# Nanobody swaps against a predicted transcriptional regulator from Rhodospirillales

This site asks a binder to cover a chemically mixed surface. Helices display alanines and leucines among acidic and basic side chains, while neighbouring loops add further charges. Burying the nonpolar parts risks stripping water from polar groups without giving them new partners. The target is a predicted transcriptional regulator from Rhodospirillales, possibly one domain of it, and the binder is a 117-residue nanobody. All structures, and the effects of every sequence change, come from computational prediction rather than measurement.

Target sequence: MLETFETVAKAVADPTRIRILKVLEGGELCVCQITAVLDLAPATVSKHLAALKVAGLLQQRRDGKWIYYRLAERDLNPYARAFLALVATALDDDQTIAVDAEALARVSAADLAVLCERARATFVPEEKP

Starting nanobody: EVQLVESGGGLVQPGGSLRLSCAASGGTSSSKVMGWFRQAPGKEREFVAAIVTNLGVAAYADSVKGRFTISADNSKNTAYLQMNSLKPEDTAVYYCAKLPGPRKYDWGQGTLVTVSS

A model of the two together, with the target as the first chain:
């Protein structure tokens, strides 16, 4: 399991990937939403998400054209489980994490079609009367 | 399958206060973001406030900042919107939503708030 431990350790040894883990504690998000919270280029965010997914820290699902990411809950290797548990109780007083959480509240409330217009969105939100 | 029930709307005079509640039940969603929107007659539905319930962090529309406070009780799966210093322009039907991805919102039926003399 040394190789698995190394893969997880390398995946979490990056401040942007830690920010992604903290943001996803609020629930699953699509790439557009994660990009909007972090204010980074979509390609950069996608590379980080791929690295976290390979390490077993994230799960993805597709819903139409949208790819959603969430913190891993299935087939969780013991090192990924331990790191996610640590992250859940860490950094609650950190300034960067607080700024990201405020952005998450705003982004979660935004119309996804508007958010993803910059990245070619085809989603049309459904509204009730 | 998530069900949302808004309550607490009514008629109030300018400068008054109301507290709206949104109780969520059912479903398997683990979304931790709840929000309030409003729609006045002839206007688009607009964002009012949202809270990341597991972190206690909120965001507000500029038009309500300082007057409205969103909060959550995780043990009851309930979000609250405390509305103070109400103005006639706050008159609208208020809707709550759980805000996972933007694919579809489960909206409640809405609760009418009327601010009038």
């Amino acid at each position: 399991m040394l190789e698995t431990f190394e893969t997880v350790a390398k995946a979490v040894a990056d401040p942007t990937r830690i920010r992604i883990l903290k943001v996803l504690e609020g629930g699953e998000l699509c790439v557009c939403q994660i990009t909007a919270v972090l204010d980074l280029a979509p390609a950069t965010v996608s590379k980080h998400l791929a690295a976290l997914k390979v390490a077993g820290l994230l799960q993805q699902r597709r819903d139409g054209k949208w790819i959603y990411y969430r913190l891993a809950e299935r087939d969780l290797n013991p090192y990924a489980r331990a790191f996610l548990a640590l992250v859940a109780t860490a950094l609650d007083d950190d300034q960067t994490i607080a700024v990201d959480a405020e952005a998450l509240a705003r982004v979660s409330a935004a119309d996804l079609a508007v958010l993803c217009e910059r990245a070619r969105a085809t989603f049309v939100p459904e509204e009730k009367p | 399958e998530v069900q949302l029930v808004e309550s607490g709307g009514g008629l109030v005079q300018p400068g008054g206060s109301l507290r709206l509640s949104c109780a969520a039940s059912g479903g398997t969603s683990s979304s931790k973001v709840m929000g309030w929107f409003r729609q006045a007659p002839g206007k688009e539905r607009e964002f009012v406030a949202a809270i990341v319930t597991n972190l206690g962090v909120a965001a507000y529309a500029d038009s309500v900042k300082g007057r409205f406070t969103i909060s959550a009780d995780n043990s009851k799966n309930t979000a609250y919107l405390q509305m103070n210093s109400l103005k006639p322009e706050d008159t609208a039907v208020y809707y709550c939503a759980k805000l996972p991805g933007p694919r579809k919102y489960d909206w409640g039926q809405g609760t009418l708030v009327t601010v009038s003399s």

Numbering is sequential along each chain and follows no antibody scheme. At the start, the nanobody's CDR2 loop lies along the target helix bearing A101 to A105, CDR1 meets target G26 and S108, and CDR3 reaches from target S108 to L112 and across to D63 and Y68. Framework residues F37 and F47 rest on target A109. Every swap is in the nanobody, and each mutant is built from and compared with the current lead, initially this starting design.

## V57K and P102S

V57 in CDR2 lies against target A101 and E102, and P102 in CDR3 against target Y68 and L112. Swapping both gives a predicted gain, and the mutant becomes the current lead.

K57 covers target A98 and A101, while S102 has no stable partner. Nanobody L55 picks up target A101, and N54 loses a hydrogen bond to the target's E25 backbone. Lysine's long stem may suit the alanine-rich helix, but the two swaps cannot be credited separately.

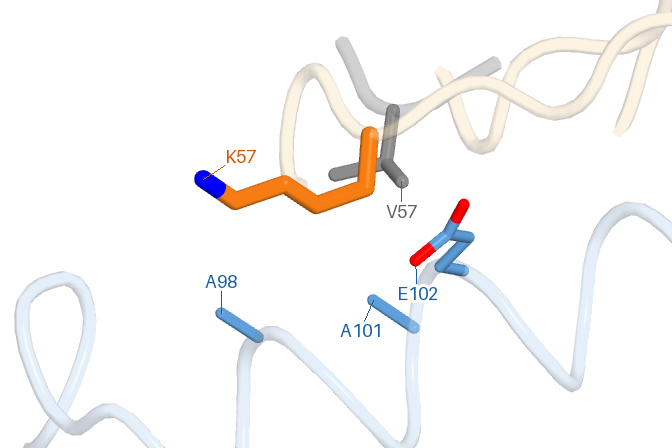
V57K beside target A98, A101 and E102, with the old side chain gray, the new one orange and target residues blue. In every panel, a dashed line is a polar contact in that particular model; a bond that most other predictions lack is treated as absent in the text.

## V52T and P100D

V52 in CDR2 rests on target L104 and A105, whereas P100 in CDR3 only grazes target Q33 and S108. The pair is predicted to be advantageous and is carried forward.

T52, similar in shape to valine, keeps both contacts and adds target A101. Nanobody L55 gains target D92 and K57 gains target E102, although F37 leaves target A109. Closer seating of CDR2 may be responsible. D100 approaches the like charge of target E28, so its contacts offer no explanation.

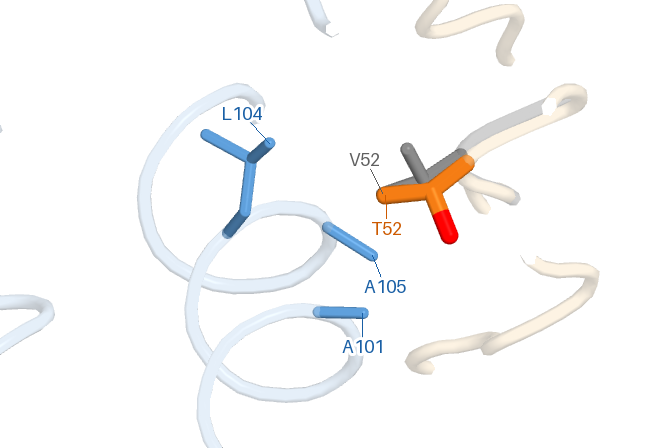
V52T with target A101, L104 and A105.

## N54Y

N54 in CDR2 now makes only marginal contact with target E25. With tyrosine here, the mutant is a far poorer predicted binder and is dropped.

No reliable binding arrangement emerges, so there are no new contacts to interpret. The large ring may not fit with the surrounding loops as they stand in this lead.

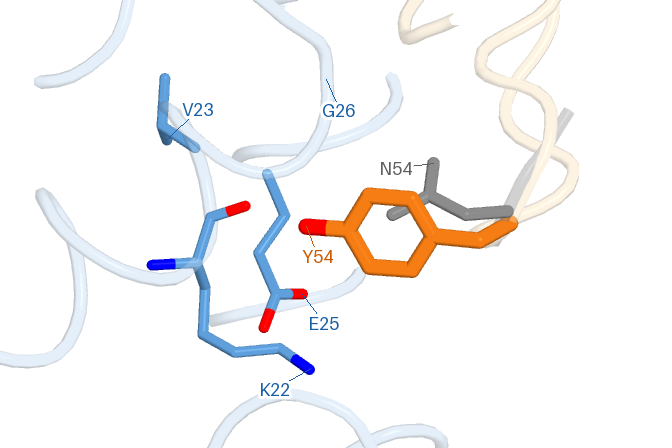
N54Y overlaid on the earlier design's pose, with target K22, V23, E25 and G26.

## T52R, L99Q, D100E and K104R

T52 sits on target A101, L104 and A105. In CDR3, L99 contacts target S108 and A109, D100 lies near target E28, and K104 brushes target D63. The four swaps bring a large predicted loss, leaving the lead unchanged.

The complex cannot be modelled with confidence. Arginine may be too long and too charged for a nonpolar patch that accepts valine and threonine, but any of the swaps could contribute.

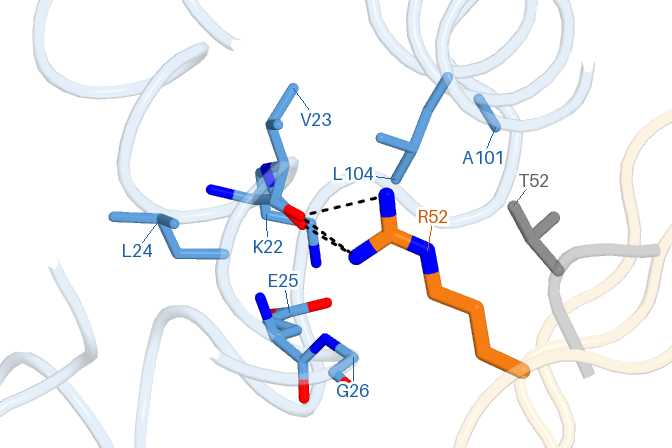
T52R with target K22 to G26, A101 and L104.

## N54S, K57Y, L99F and S102P

In CDR2, N54 grazes target E25 and K57 spans target A98, A101 and E102. In CDR3, L99 meets target S108 and A109, and S102 now touches target Y68. This combination is predicted to be strongly deleterious and is discarded.

The nanobody finds no dependable placement. Two new aromatic rings could crowd the helix, although this mutant cannot single out a cause.

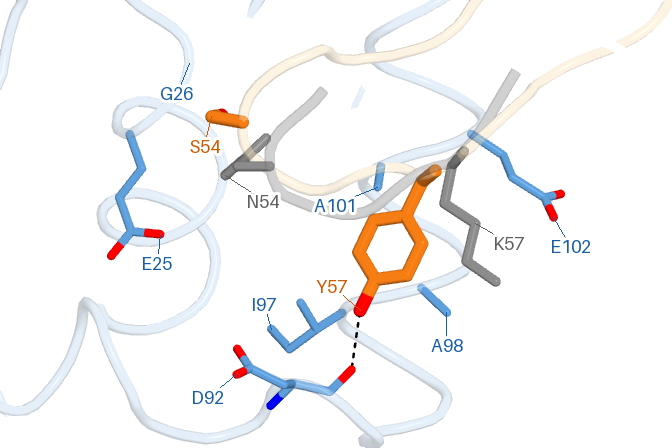
K57Y and N54S with target E25, G26, D92, I97, A98, A101 and E102.

## K57Y

Here only K57 changes, the CDR2 residue lying across target A98, A101 and E102. Tyrosine is predicted to be severely damaging, so lysine stays.

The binding geometry is again uncertain, and this swap alone could account for the previous result. A broad, rigid ring probably fits this stretch of helix less well than a small valine or a flexible lysine, and it also removes a positive charge near target E102.

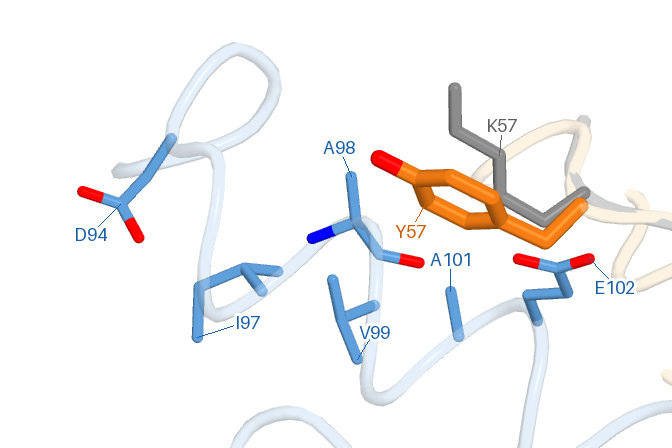
K57Y overlaid on the earlier design's pose, with target D94, I97, A98, V99, A101 and E102.

## V33T

V33 in CDR1 is in contact with target L104 and S108. A large predicted loss follows its replacement by threonine, and valine is retained.

The model gives no trustworthy pose. Because the swap exchanges a methyl for a hydroxyl with little change in shape, polarity is the likely cause: a hydroxyl against target L104 may lose water without gaining a hydrogen bond.

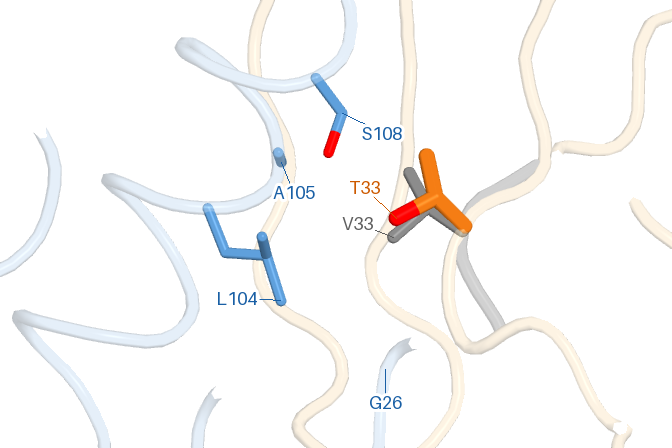
V33T overlaid on the earlier design's pose, with target G26, L104, A105 and S108.

## L55R and K57I

Both positions are in CDR2, where L55 touches target D92 and A101 and K57 touches target A98, A101 and E102. The double mutant is a much poorer predicted binder and is set aside.

Its placement on the target is unresolved. Arginine may disrupt leucine's nonpolar packing, or isoleucine may lack lysine's reach and charge, and the two effects are not separable.

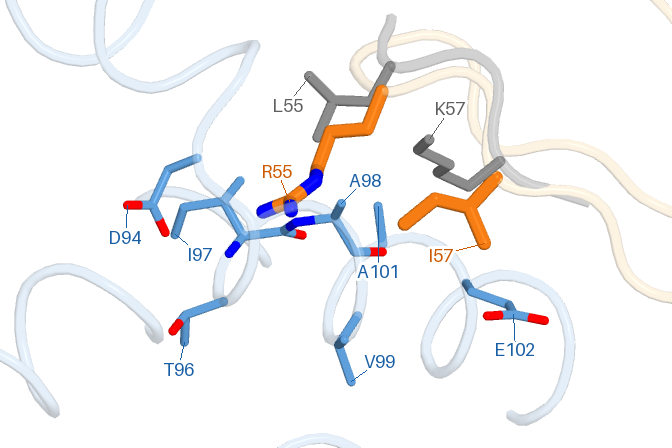
L55R and K57I overlaid on the earlier design's pose, with target D94, T96 to V99, A101 and E102.

## S30T and R103D

S30 in CDR1 skims target G26, G27 and R70. R103 in CDR3 hydrogen-bonds to the target's A110 backbone and leans on L112. The swaps are predicted to be neutral, and the current lead stands.

T30 remains peripheral, while D103 keeps the contact with target L112 but loses the hydrogen bond. Tolerance of a charge reversal suggests that position 103 does not need to be positive.

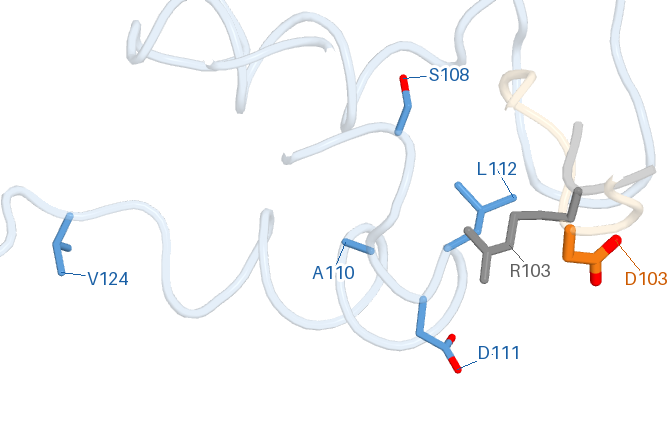
R103D with target S108, A110, D111, L112 and V124.

## Y105R

Y105 in CDR3 has only a glancing contact with target S108. Arginine is predicted to be beneficial, and this mutant takes over as the current lead.

R105 hydrogen-bonds to the backbone of target S108, A109 and A110 and lies against A109. Nanobody F37 regains target A109, and R103 reaches target W66. The target helix ends here, and such ends expose carbonyl oxygens, so arginine's positive charge and multiple hydrogen-bond donors plausibly explain the gain.

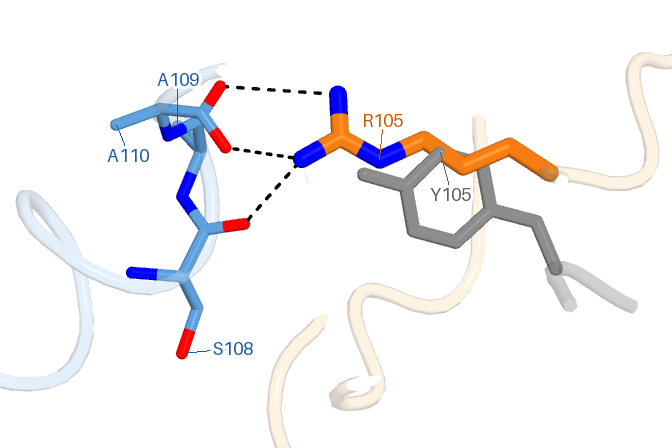
Y105R with target S108, A109 and A110.

## S30T and R105E

S30 still lightly touches target G26, G27 and R70, and R105 holds the target backbone from S108 to A110. The result is a predicted loss, and neither swap is kept.

T30 stays marginal and E105 has no consistent contact. Nanobody R103 also loses target W66 and L112, and G101 loses a hydrogen bond to target Y68. Since S30T appeared in a neutral mutant, R105E is the likelier cause, as glutamate cannot donate hydrogen bonds to carbonyls.

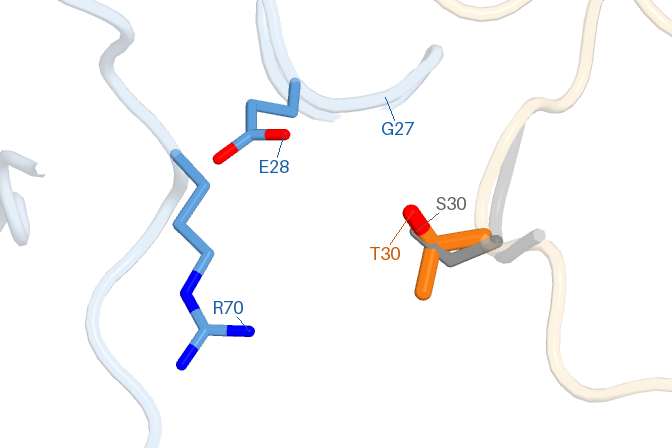
S30T with target G27, E28 and R70.

## S31R, T52V, N54Y and R103Q

S31 in CDR1 grazes target G26 and G27. In CDR2, T52 covers target A101, L104 and A105, and N54 skims target E25 and G26. R103 in CDR3 rests on target W66 and L112. Together the swaps yield a better predicted binder, which becomes the current lead.

R31 forms a salt bridge with target E25 and both touches A88 and hydrogen-bonds to its backbone, despite the nearby positive charge of K22. V52 keeps threonine's contacts. Y54 lies on target E25 and G26 and hydrogen-bonds to the backbone of K22, V23 and G26. Q103 bonds to the backbone of target A110 and L112 and touches D111 and L112. Elsewhere, nanobody L55 gains target I97, while K32 and F37 lose their hold on target G26 and A109, respectively.

The added polar contacts probably drive the gain, though no swap is isolated. N54Y alone was strongly deleterious in an earlier lead, so its effect appears to depend on the surrounding sequence.

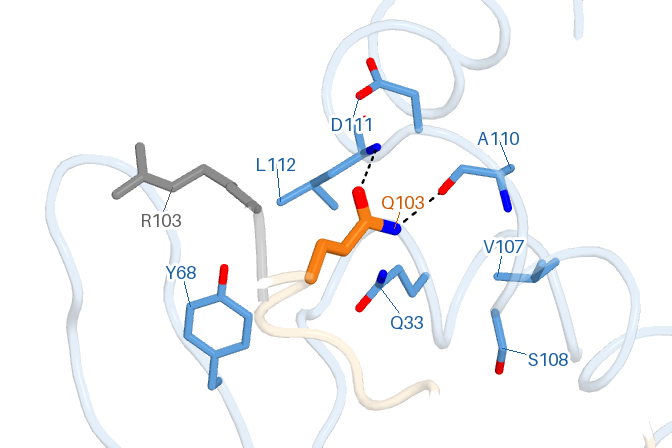
R103Q with target Q33, Y68, V107, S108, A110, D111 and L112.

## Y54W and G101V

Y54 engages target K22, V23, E25 and G26, while the backbone of G101 in CDR3 hydrogen-bonds to target E28 and Q33. The swaps are predicted to be tolerated, without displacing the lead.

W54 keeps the bond to the target's K22 backbone, adds one to E25 and contacts V23, E25, G26 and L104. V101 lies against target E28, L29, C30 and Y68, but nanobody Q103 loses both its hydrogen bonds. Extra packing may roughly offset the lost bonds.

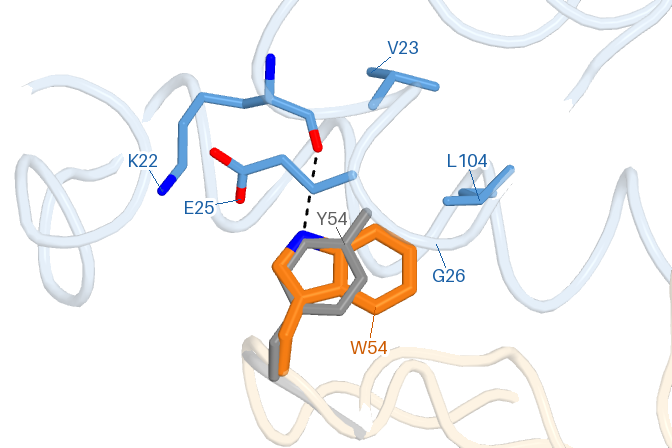
Y54W with target K22, V23, E25, G26 and L104.

## R31P, V52S, Y54L and D100R

R31 engages target E25 and A88, V52 covers target A101, L104 and A105, Y54 bonds to the target backbone at K22, V23 and G26, and D100 sits near target E28. The predicted loss is large, and the mutant is not carried forward.

No credible complex is obtained. Proline and leucine cannot supply the side-chain hydrogen bonds of R31 and Y54, and serine offers less nonpolar surface than valine. Any benefit from placing arginine near target E28 is hidden by the other swaps.

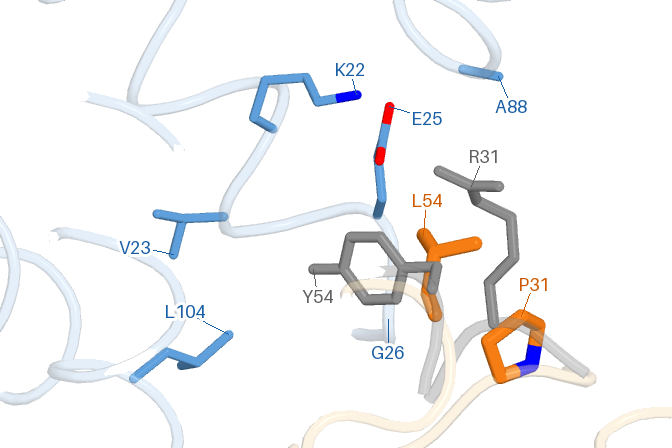
Y54L and R31P with target K22, V23, E25, G26, A88 and L104.

## K57R and Q103P

K57 runs along target A98, A101 and E102, and Q103 engages target A110, D111 and L112. Predicted binding is essentially unchanged, so the lead remains.

R57 preserves lysine's contacts and adds a salt bridge with target E102. P103 gives up glutamine's contacts and merely brushes target Y68. The effects may cancel, or both may be small.

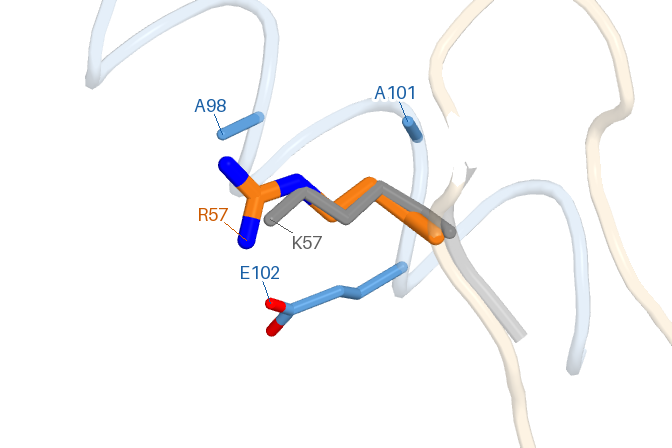
K57R with target A98, A101 and E102.

## Y54H and K57R

Y54 packs against target E25 and G26 and bonds to the nearby backbone, while K57 spans target A98, A101 and E102. This pair is predicted to be neutral and is not adopted.

H54 retains only the contact with target E25. R57 touches the same residues as lysine, this time without a salt bridge. Tyrosine's hydrogen bonds therefore seem dispensable in this setting.

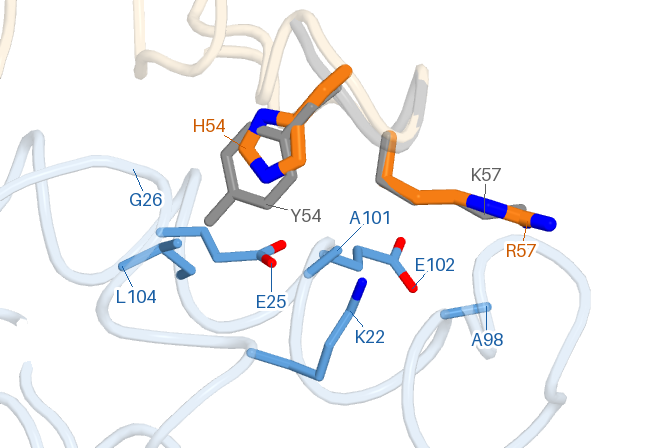
Y54H and K57R with target K22, E25, G26, A98, A101, E102 and L104.

## The final design

The best design overall is the mutant produced by S31R, T52V, N54Y and R103Q. It is a far better predicted binder than the start, with a confidently modelled interface. Its net swaps are S31R, N54Y, V57K, P100D, P102S, R103Q and Y105R, with position 52 back at valine.

Final nanobody: EVQLVESGGGLVQPGGSLRLSCAASGGTSSRKVMGWFRQAPGKEREFVAAIVTYLGKAAYADSVKGRFTISADNSKNTAYLQMNSLKPEDTAVYYCAKLDGSQKRDWGQGTLVTVSS

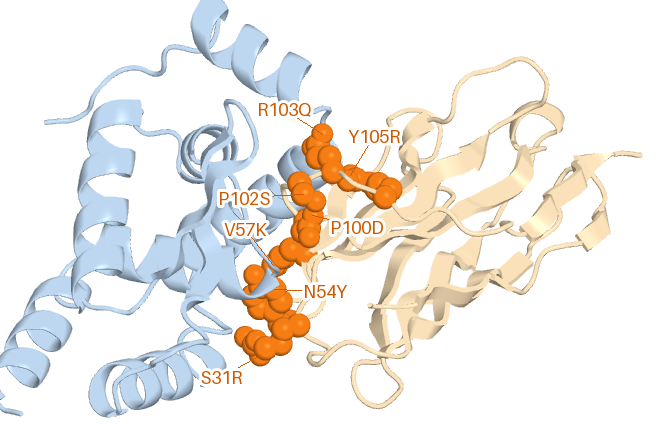
The whole final complex, with the target pale blue, the nanobody pale orange and side chains that differ from the start shown as orange spheres.

## What this target wants from a binder

The predictions favor compact, largely nonpolar side chains along the target helix from I97 to A109, supplied by nanobody V33, F47, V52, L55, A59 and L99. Position 33 favors valine over threonine, whereas position 52 accepts either. Position 57 suits a flexible, positive lysine or arginine that can lie over target A98 and A101 toward E102.

Around this core, the predictions favor polar partners. Nanobody R31 pairs with target E25, K104 with target D63, and the G101 backbone with target E28 and Q33. Position 54 accepts tyrosine, tryptophan or histidine beside target E25 in the later designs, and position 103 is permissive. Arginine is favored at 105, although its bonds to the helix end are not among the final model's contacts.

The predictions argue against a hydroxyl at 33, tyrosine at 57 and, probably, an acid at 105. Arginine at 52 or 55 is suspect, though tested only alongside other swaps. A large ring at 54 should be judged together with its neighbours, since the same tyrosine accompanies a large predicted loss in one sequence and a predicted gain in another.